User: The target is a putative endoIII-related endonuclease from Synergistales: MKKMERKAAVTITSRASLGDIVDLKLPDQRWVLEVLEILAGLWGYLRPARMTREEPLDGLILTVLSQNTNDKNRDRAYALLKARFPRWDEVLAATHEEIASVIRPAGLSNVKAMRIKEILKIVSDRFGDCSLRDLRRMKKGDIVEFLSSLPGVGPKTVACVLLFDLGLPAFPVDTHVGRLCKRIGWVSAKCSPPEIQKIMESIIPEELYWSAHLDLISHGRNICLARRPQCGECPLNERKLCLYPLEGDVDGR

The starting minibinder is: MSFFEKISKEALKAGSPEEFEKFFKENFEKLKKALGSAKKVKIRYRFLIKGEKYEVVGEDFLKQL

Predicted structure:
């Protein structure tokens, strides 16, 4: 484990696309779909209505605000930000101190305020205004490259913007989704989030990415907890669709 | 129907992992193409039959020149 944590630095040299993985665990599609159907029955009522955003920058900034905070505090911070500064060019023109005071409910407000201003500057310089609507005219690969270049924007945030704001197929992998994929036994316990994303995108039909992501998160928040998972109350365990109760915390074989 | 849907149906139809393993190995190159994988890969395909875990393995041979 100690050497494997330091292998995050080694992944720069051995990080691979799905095509470069030498020893790949790949789950059967029917197994995945059976799990997703059960989770939809459990958590589907919690999902928000599926909509793309007229202005994708709104979704990107909301996602930045969501880092290390809960949905209530994220939404409150975003509402306060938009109430104080209705346009993104107003936020760009404001001081980071003003922005930080407004978004305080989200926590880490000074770091987030500086990051938001950095992002807005890059967006304005690239597109001529504080808008990401022009992303819709770009190829997906170029969108991924641009978004990935933004400060504090990692692969999960890129996938979230693609899926939830642009309506493009991407399967975001956060800590809950990653934990569940590993515990259920779909992927190797050693897979990185980007590797999990590529494996799951090979198996899950694109029309299910949105619901699968949200339902896996809900299950991870309510039953398949990071500490002391509630396997006794888990329908995946009851139906023998999850390998974790059989194999424990070892590789999700 | 996608290749992943097809391979999943064959796993369900198989009377045993051994019957499915033959299909899997015969279609290994198609699977690699569908995954966009490297030319040298080992794939451990994992599936359940009546709650029991099964795994079949396909891989390229590594040849020394």
């Amino acid at each position: 484990m100690k050497k494997m944590e330091r292998k995050a630095a080694v992944t720069i040299t051995s990080r691979a696309s799905l095509g470069d993985i030498v020893d790949l665990k790949l789950p059967d599609q029917r197994w995945v779909l059976e799990v997703l159907e059960i989770l939809a029955g459990l958590w589907g009522y919690l999902r928000p209505a599926r909509m793309t955003r007229e202005e994708p920058l709104d979704g990107l900034i909301l996602t930045v605000l969501s880092q290390n905070t809960n949905d209530k505090n994220r939404d409150r911070a975003y509402a306060l930000l938009k109430a104080r500064f209705p346009r993104w060019d107003e936020v760009l023109a404001a001081t980071h101190e003003e922005i930080a005071s407004v978004i305080r409910p989200a926590g880490l407000s000074n770091v987030k305020a500086m990051r938001i201003k950095e992002i807005l500057k890059i967006v304005s310089d690239r597109f001529g205004d504080c808008s990401l609507r022009d992303l819709r005219r770009m190829k997906k690969g170029d969108i991924v490259e641009f978004l990935s270049s933004l400060p504090g924007v990692g692969p999960k945030t890129v996938a979230c913007v693609l899926l939830f704001d642009l309506g493009l197929p991407a399967f975001p992998v956060d800590t809950h989704v990653g934990r569940l994929c590993k515990r259920i036994g779909w992927v190797s316990a050693k897979c990185s989030p980007p590797e999990i994303q590529k494996i799951m995108e090979s198996i899950i039909p694109e029309e299910l990415y949105w619901s699968a992501h949200l339902d896996l998160i809900s299950h991870g928040r309510n039953i398949c907890l990071a500490r002391r998972p509630q396997c006794g109350e888990c329908p995946l365990n009851e139906r023998k669709l999850c390998l974790y109760p059989l194999e424990g915390d070892v590789d999700g074989r | 129907m996608s290749f992943f849907e097809k391979i999943s149906k064959e796993a369900l139809k198989a009377g045993s992992p051994e019957e499915f393993e033959k299909f899997f190995k015969e279609n290994f190159e198609k699977l690699k193409k569908a995954l966009g994988s490297a030319k040298k890969v080992k794939i451990r395909y994992r599936f359940l039959i009546k709650g029991e875990k099964y795994e079949v393995v396909g891989e390229d041979f590594l040849k020394q020149l």

Reply: Every structure here, and every gain, loss or tie in binding, is computed rather than measured.

User: The first round is R44K. Binder R44, on the first strand, forms a salt bridge with target D23, lies against K25 and makes backbone hydrogen bonds to L24 and L26. How does the swap affect binding?

Reply: Predicted binding is greatly impaired, and no reliable pose emerges. Lysine keeps the charge, so arginine's reach or its broad hydrogen-bonding tip may matter. The starting design remains the reference.

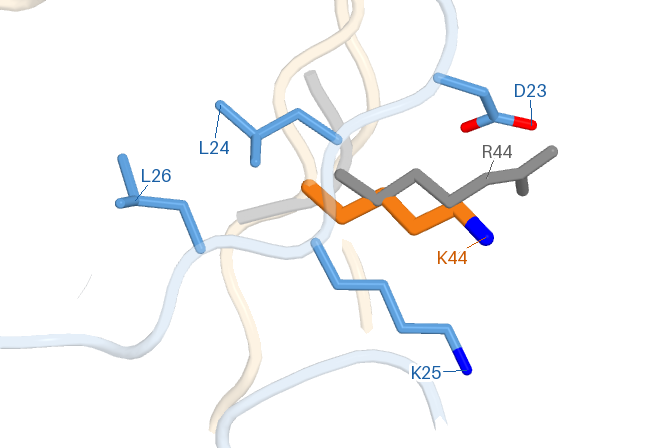
R44K near target D23, L24, K25 and L26, with the old side chain gray, the new one orange and target residues blue. Here and below, any dashes link polar atoms that lie close in one sampled model; some don't hold up in repeat predictions, and the text doesn't count them.

User: Could R44H/Y45F/K50R boost predicted binding? Besides R44, it changes binder Y45, which rests on target L26, P27 and D28 and hydrogen-bonds to D28, and loop residue K50, which has no lasting contact.

Reply: No, it is predicted to reduce binding sharply, leaving the placement uncertain. Histidine is short and mostly neutral, and phenylalanine lacks the hydroxyl to offer D28, but neither can be singled out.

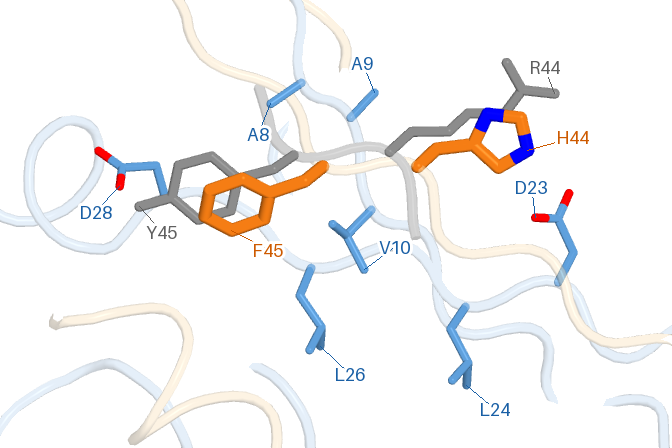
R44H and Y45F, with target D23, L24, L26 and D28.

User: Binder E5, in the first helix, only grazes target Q29. Is E5W a stronger binder than the reference?

Reply: No, it is predicted to be far weaker, with no dependable pose. So faint a contact doesn't explain this, though tryptophan may be too bulky here.

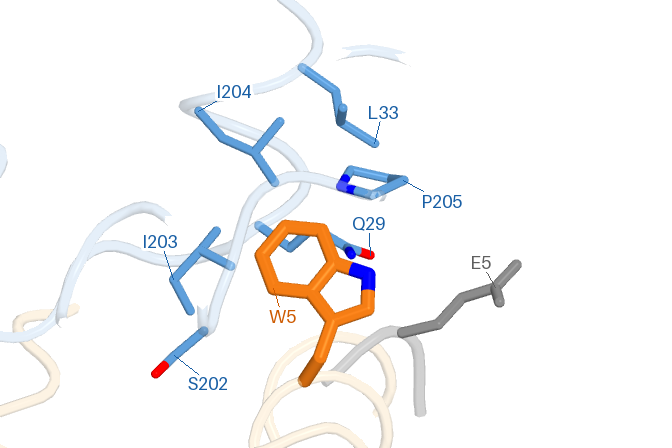
E5W near target Q29, S202 and I203.

User: Is S2V/L12Q/A38I an improvement? Binder S2 brushes target Q29, L12 in the first helix leans on R30, and loop residue A38 holds no steady contact.

Reply: No, it is predicted to be roughly equal, so the reference stays. Binder Q12 still meets target R30, while V2 and I38 engage nothing consistently. The pose shifts, bringing binder K39 against target D20. Position 12 apparently need not be hydrophobic.

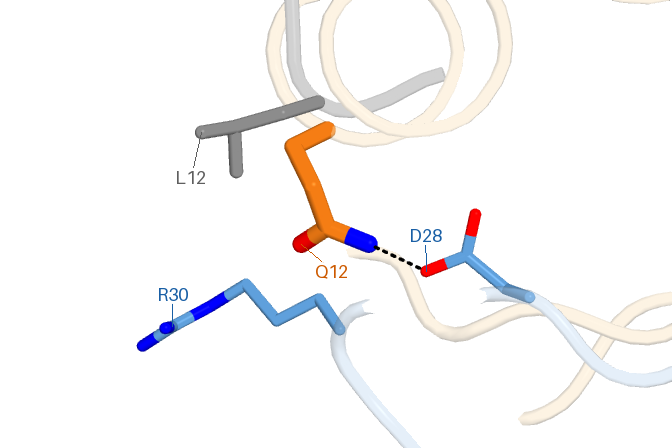
L12Q beside target D28 and R30.

User: Binder G51, in the loop between the strands, just reaches target K240. Would G51A be a stronger or weaker candidate?

Reply: Much weaker, the predictions suggest, with no settled pose. The turn may need a backbone shape that glycine adopts more easily than alanine.

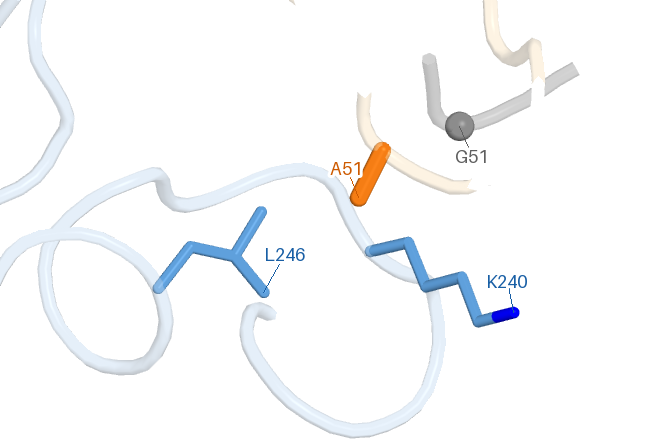
G51A near target K240 and L246.

User: Binder K42 pairs its backbone with target V22 and L24 and lies against D23. Pick the word for K42E: stronger or weaker?

Reply: Weaker, by a wide predicted margin, and the binder has no clear placement. Replacing a positive charge with a negative one beside target D23 is plausibly unfavorable.

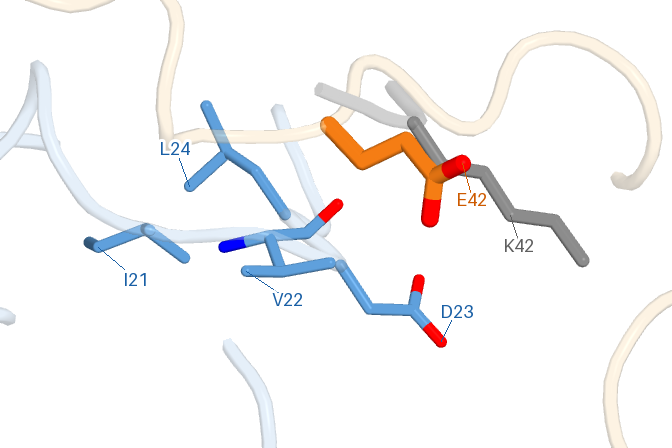
K42E near target V22, D23 and L24.

User: Binder A38 and K39 have no stable contacts. R46 sits against the like-charged target K25, bridges to E247, hydrogen-bonds to G185's backbone and pairs with L26 and D28. Characterise the outcome of A38G/K39R/R46V.

Reply: Predicted binding improves, and this becomes the reference. Binder V46 keeps the backbone pairing and nestles against target K25 and W31, giving up the G185 and E247 links. Binder R39 touches target D20 and V22 and hydrogen-bonds to D20's backbone, while G38 makes no steady contact. As the pose shifts, binder F4 trades target I203 for L26, K198 and I199, and binder S8 loses its bonds to D28 and R30. Valine suits a strand and removes the repulsion with K25, which may help, but the three swaps share the credit.

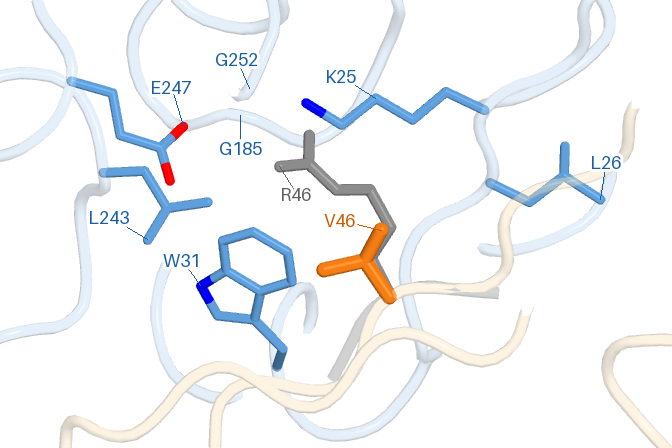
R46V among target K25, L26, W31, G185 and E247.

User: Binder L48, on the first strand, sits against target W31, L241 and L243. Could L48I boost predicted binding?

Reply: No, computed binding falls steeply, and no trustworthy pose appears. Isoleucine is just as hydrophobic but branches nearer the backbone, so this patch may be selective for shape.

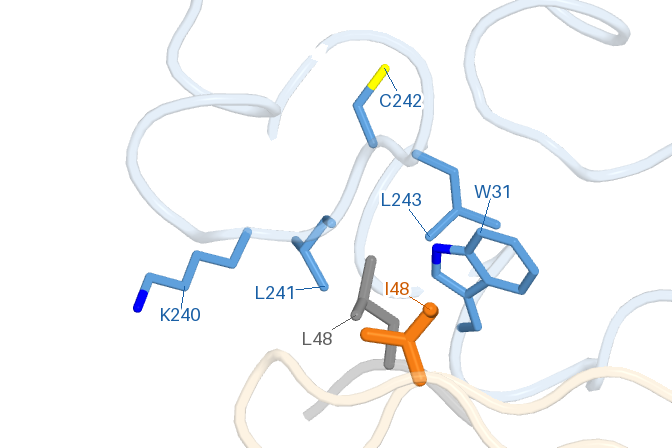
L48I beside target W31, L241 and L243.

User: Binder K42 still lies on target D23 and pairs with V22 and L24. Is K42N stronger than the reference?

Reply: No, far weaker in the prediction. N42 keeps the backbone bonds but loses the D23 contact. The pose shifts, and binder R44 loses its salt bridge to D23 while binder I7 leaves target L26. Together with K42E, this suggests that a long, positive side chain is useful here, and that simply avoiding an acid is not enough.

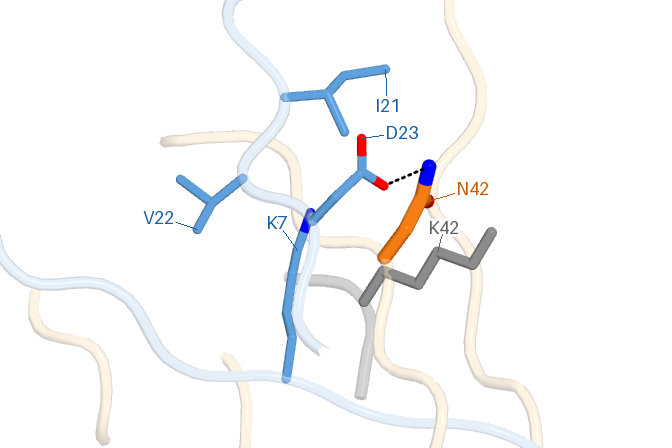
K42N near target I21, V22 and D23.

User: Does S37T/R39L/F47L improve on the reference? Binder S37 skims target V22, R39 contacts D20 and V22, and F47 covers D28.

Reply: No, it is a large predicted step backward, in a different pose. Binder T37 has no steady contact, L39 only skims V22, and L47 still meets D28. Losing the hydrogen bond to D20 or the aromatic ring could contribute, but the effects cannot be separated.

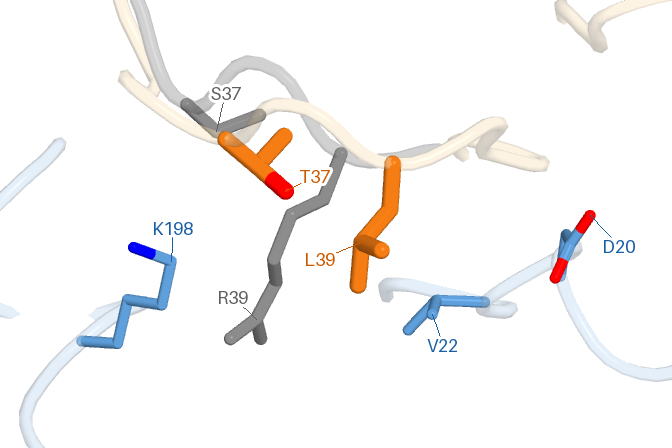
R39L and S37T, with target D20 and V22.

User: Would K42E/Y45K/V46R be a stronger or weaker candidate? Binder K42 lies on target D23, Y45 on L26 and D28, and V46 on K25 and W31.

Reply: Far weaker, it seems from the modelling, with no convincing pose. K42E was already damaging alone on the earlier reference, so this says little about removing the tyrosine or restoring arginine beside K25.

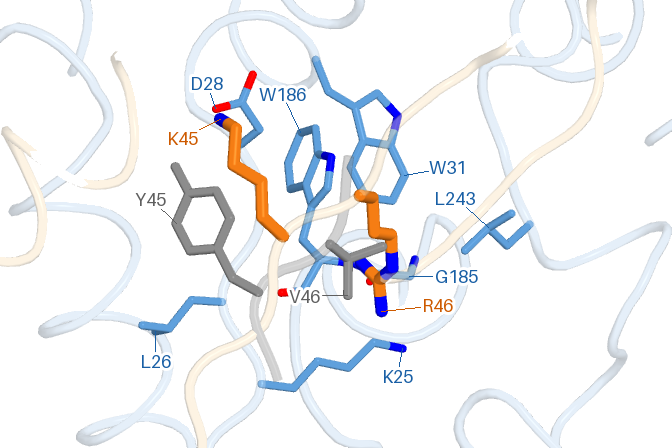
V46R and Y45K, with target K25, L26, D28 and W31.

User: Back to binder L48 and its contacts with target W31, L241 and L243. Stronger or weaker for L48E?

Reply: Much weaker, as modelled, and the pose is unresolved. Glutamate would put a charge against a hydrophobic patch. With L48I, this suggests that both leucine's shape and its nonpolar character matter.

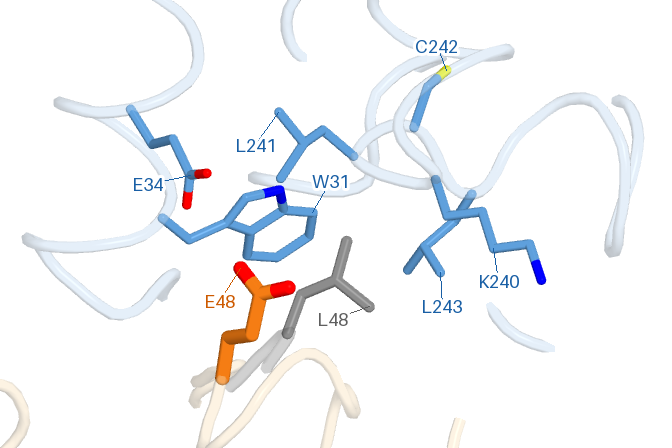
L48E near target W31, L241 and L243.

User: In the first helix, binder F3 touches target L24, and F4 touches L24, L26, K198, I199 and S202. Binder Y45 lies on L26 and hydrogen-bonds to D28. What is the outcome of F3N/F4M/Y45D?

Reply: Computed binding is severely impaired, with no firm placement. Three aromatic rings go at once and an acid arrives beside target D28, and any of these changes could be responsible.

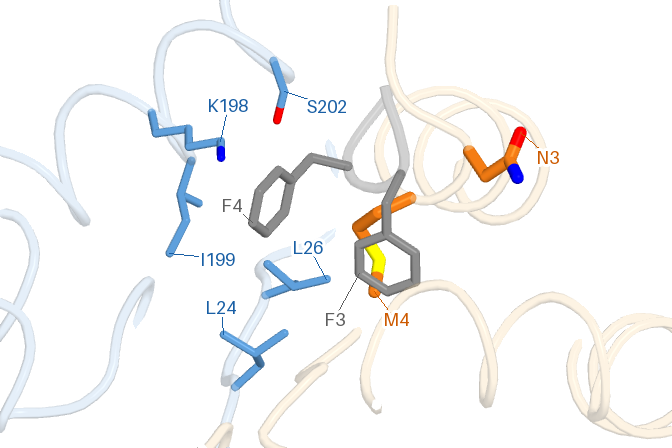
F4M and F3N, with target L24, L26, K198, I199 and S202.

User: Binder V41, on the first strand, rests on target V22. Could V41T boost predicted binding?

Reply: No, it is expected to reduce binding heavily, and no pose can be trusted. Threonine has nearly valine's shape, so the hydroxyl it brings to a hydrophobic contact is a plausible cause.

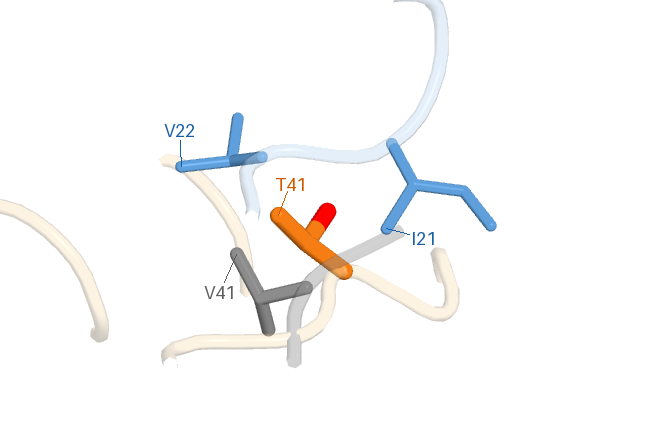
V41T beside target I21 and V22.

User: Binder F47 lies against target D28. Is F47Y stronger than the reference?

Reply: Yes, it is predicted to be stronger and becomes the new reference. Y47 still lies against D28, with no hydrogen bond evident from its hydroxyl. The pose shifts: binder S8 regains its bond to D28, and binder F4 moves from target L26, K198 and I199 to Q29 and I203. The benefit may come from this reseating of the helix, though the local contact doesn't explain it.

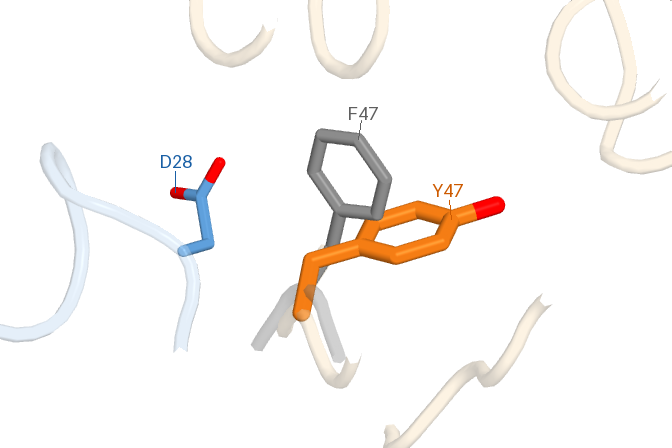
F47Y beside target D28.

User: Is E5R/R39E/V41I an improvement? Binder E5 grazes target Q29, R39 now just brushes L18, and V41 rests on V22.

Reply: No, a major predicted step backward, with no credible pose. Glutamate at 39 might be repelled by target D20, or isoleucine might crowd V22, but no swap here is tested alone.

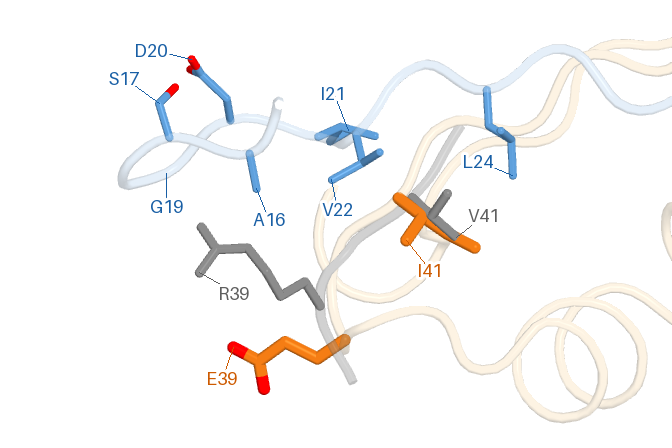
R39E and V41I, with target D20, I21 and V22.

User: Which design is best overall?

Reply: The one carrying A38G/K39R/R46V/F47Y, which has a confidently modelled interface and is predicted to bind better than the start: MSFFEKISKEALKAGSPEEFEKFFKENFEKLKKALGSGRKVKIRYVYLIKGEKYEVVGEDFLKQL

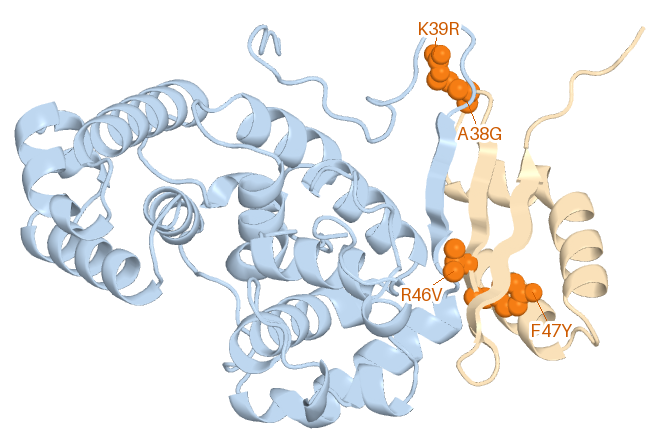
The final complex, with the target pale blue, the binder pale orange and side chains that differ from the start as orange spheres.

User: What does this target want from a binder?

Reply: The predictions favor a binder strand, residues 41 to 48, paired backbone to backbone with target V22, L24, L26 and D28. Along it they favor valine at 41 against V22, lysine at 42 beside D23, and arginine at 44, although its salt bridge to D23 is not evident in the final model. Leucine at 48 suits target W31 and L241, and tyrosine beats phenylalanine at 47. Binder Y45, bonded to D28, and V46, against K25 and W31, belong to the best design but are never tested alone.

Around that strand, binder L31, L35 and I43 cover target L26, F4 meets Q29, S202 and I203, S8 hydrogen-bonds to D28, and K53 bridges to E247. Position 12 appears to tolerate glutamine.

The predictions disfavor acidic or short polar residues at 42, a hydroxyl at 41, a charge at 48 and tryptophan at 5. They also warn against seemingly mild swaps, since R44K, L48I and G51A each cause a large computed loss.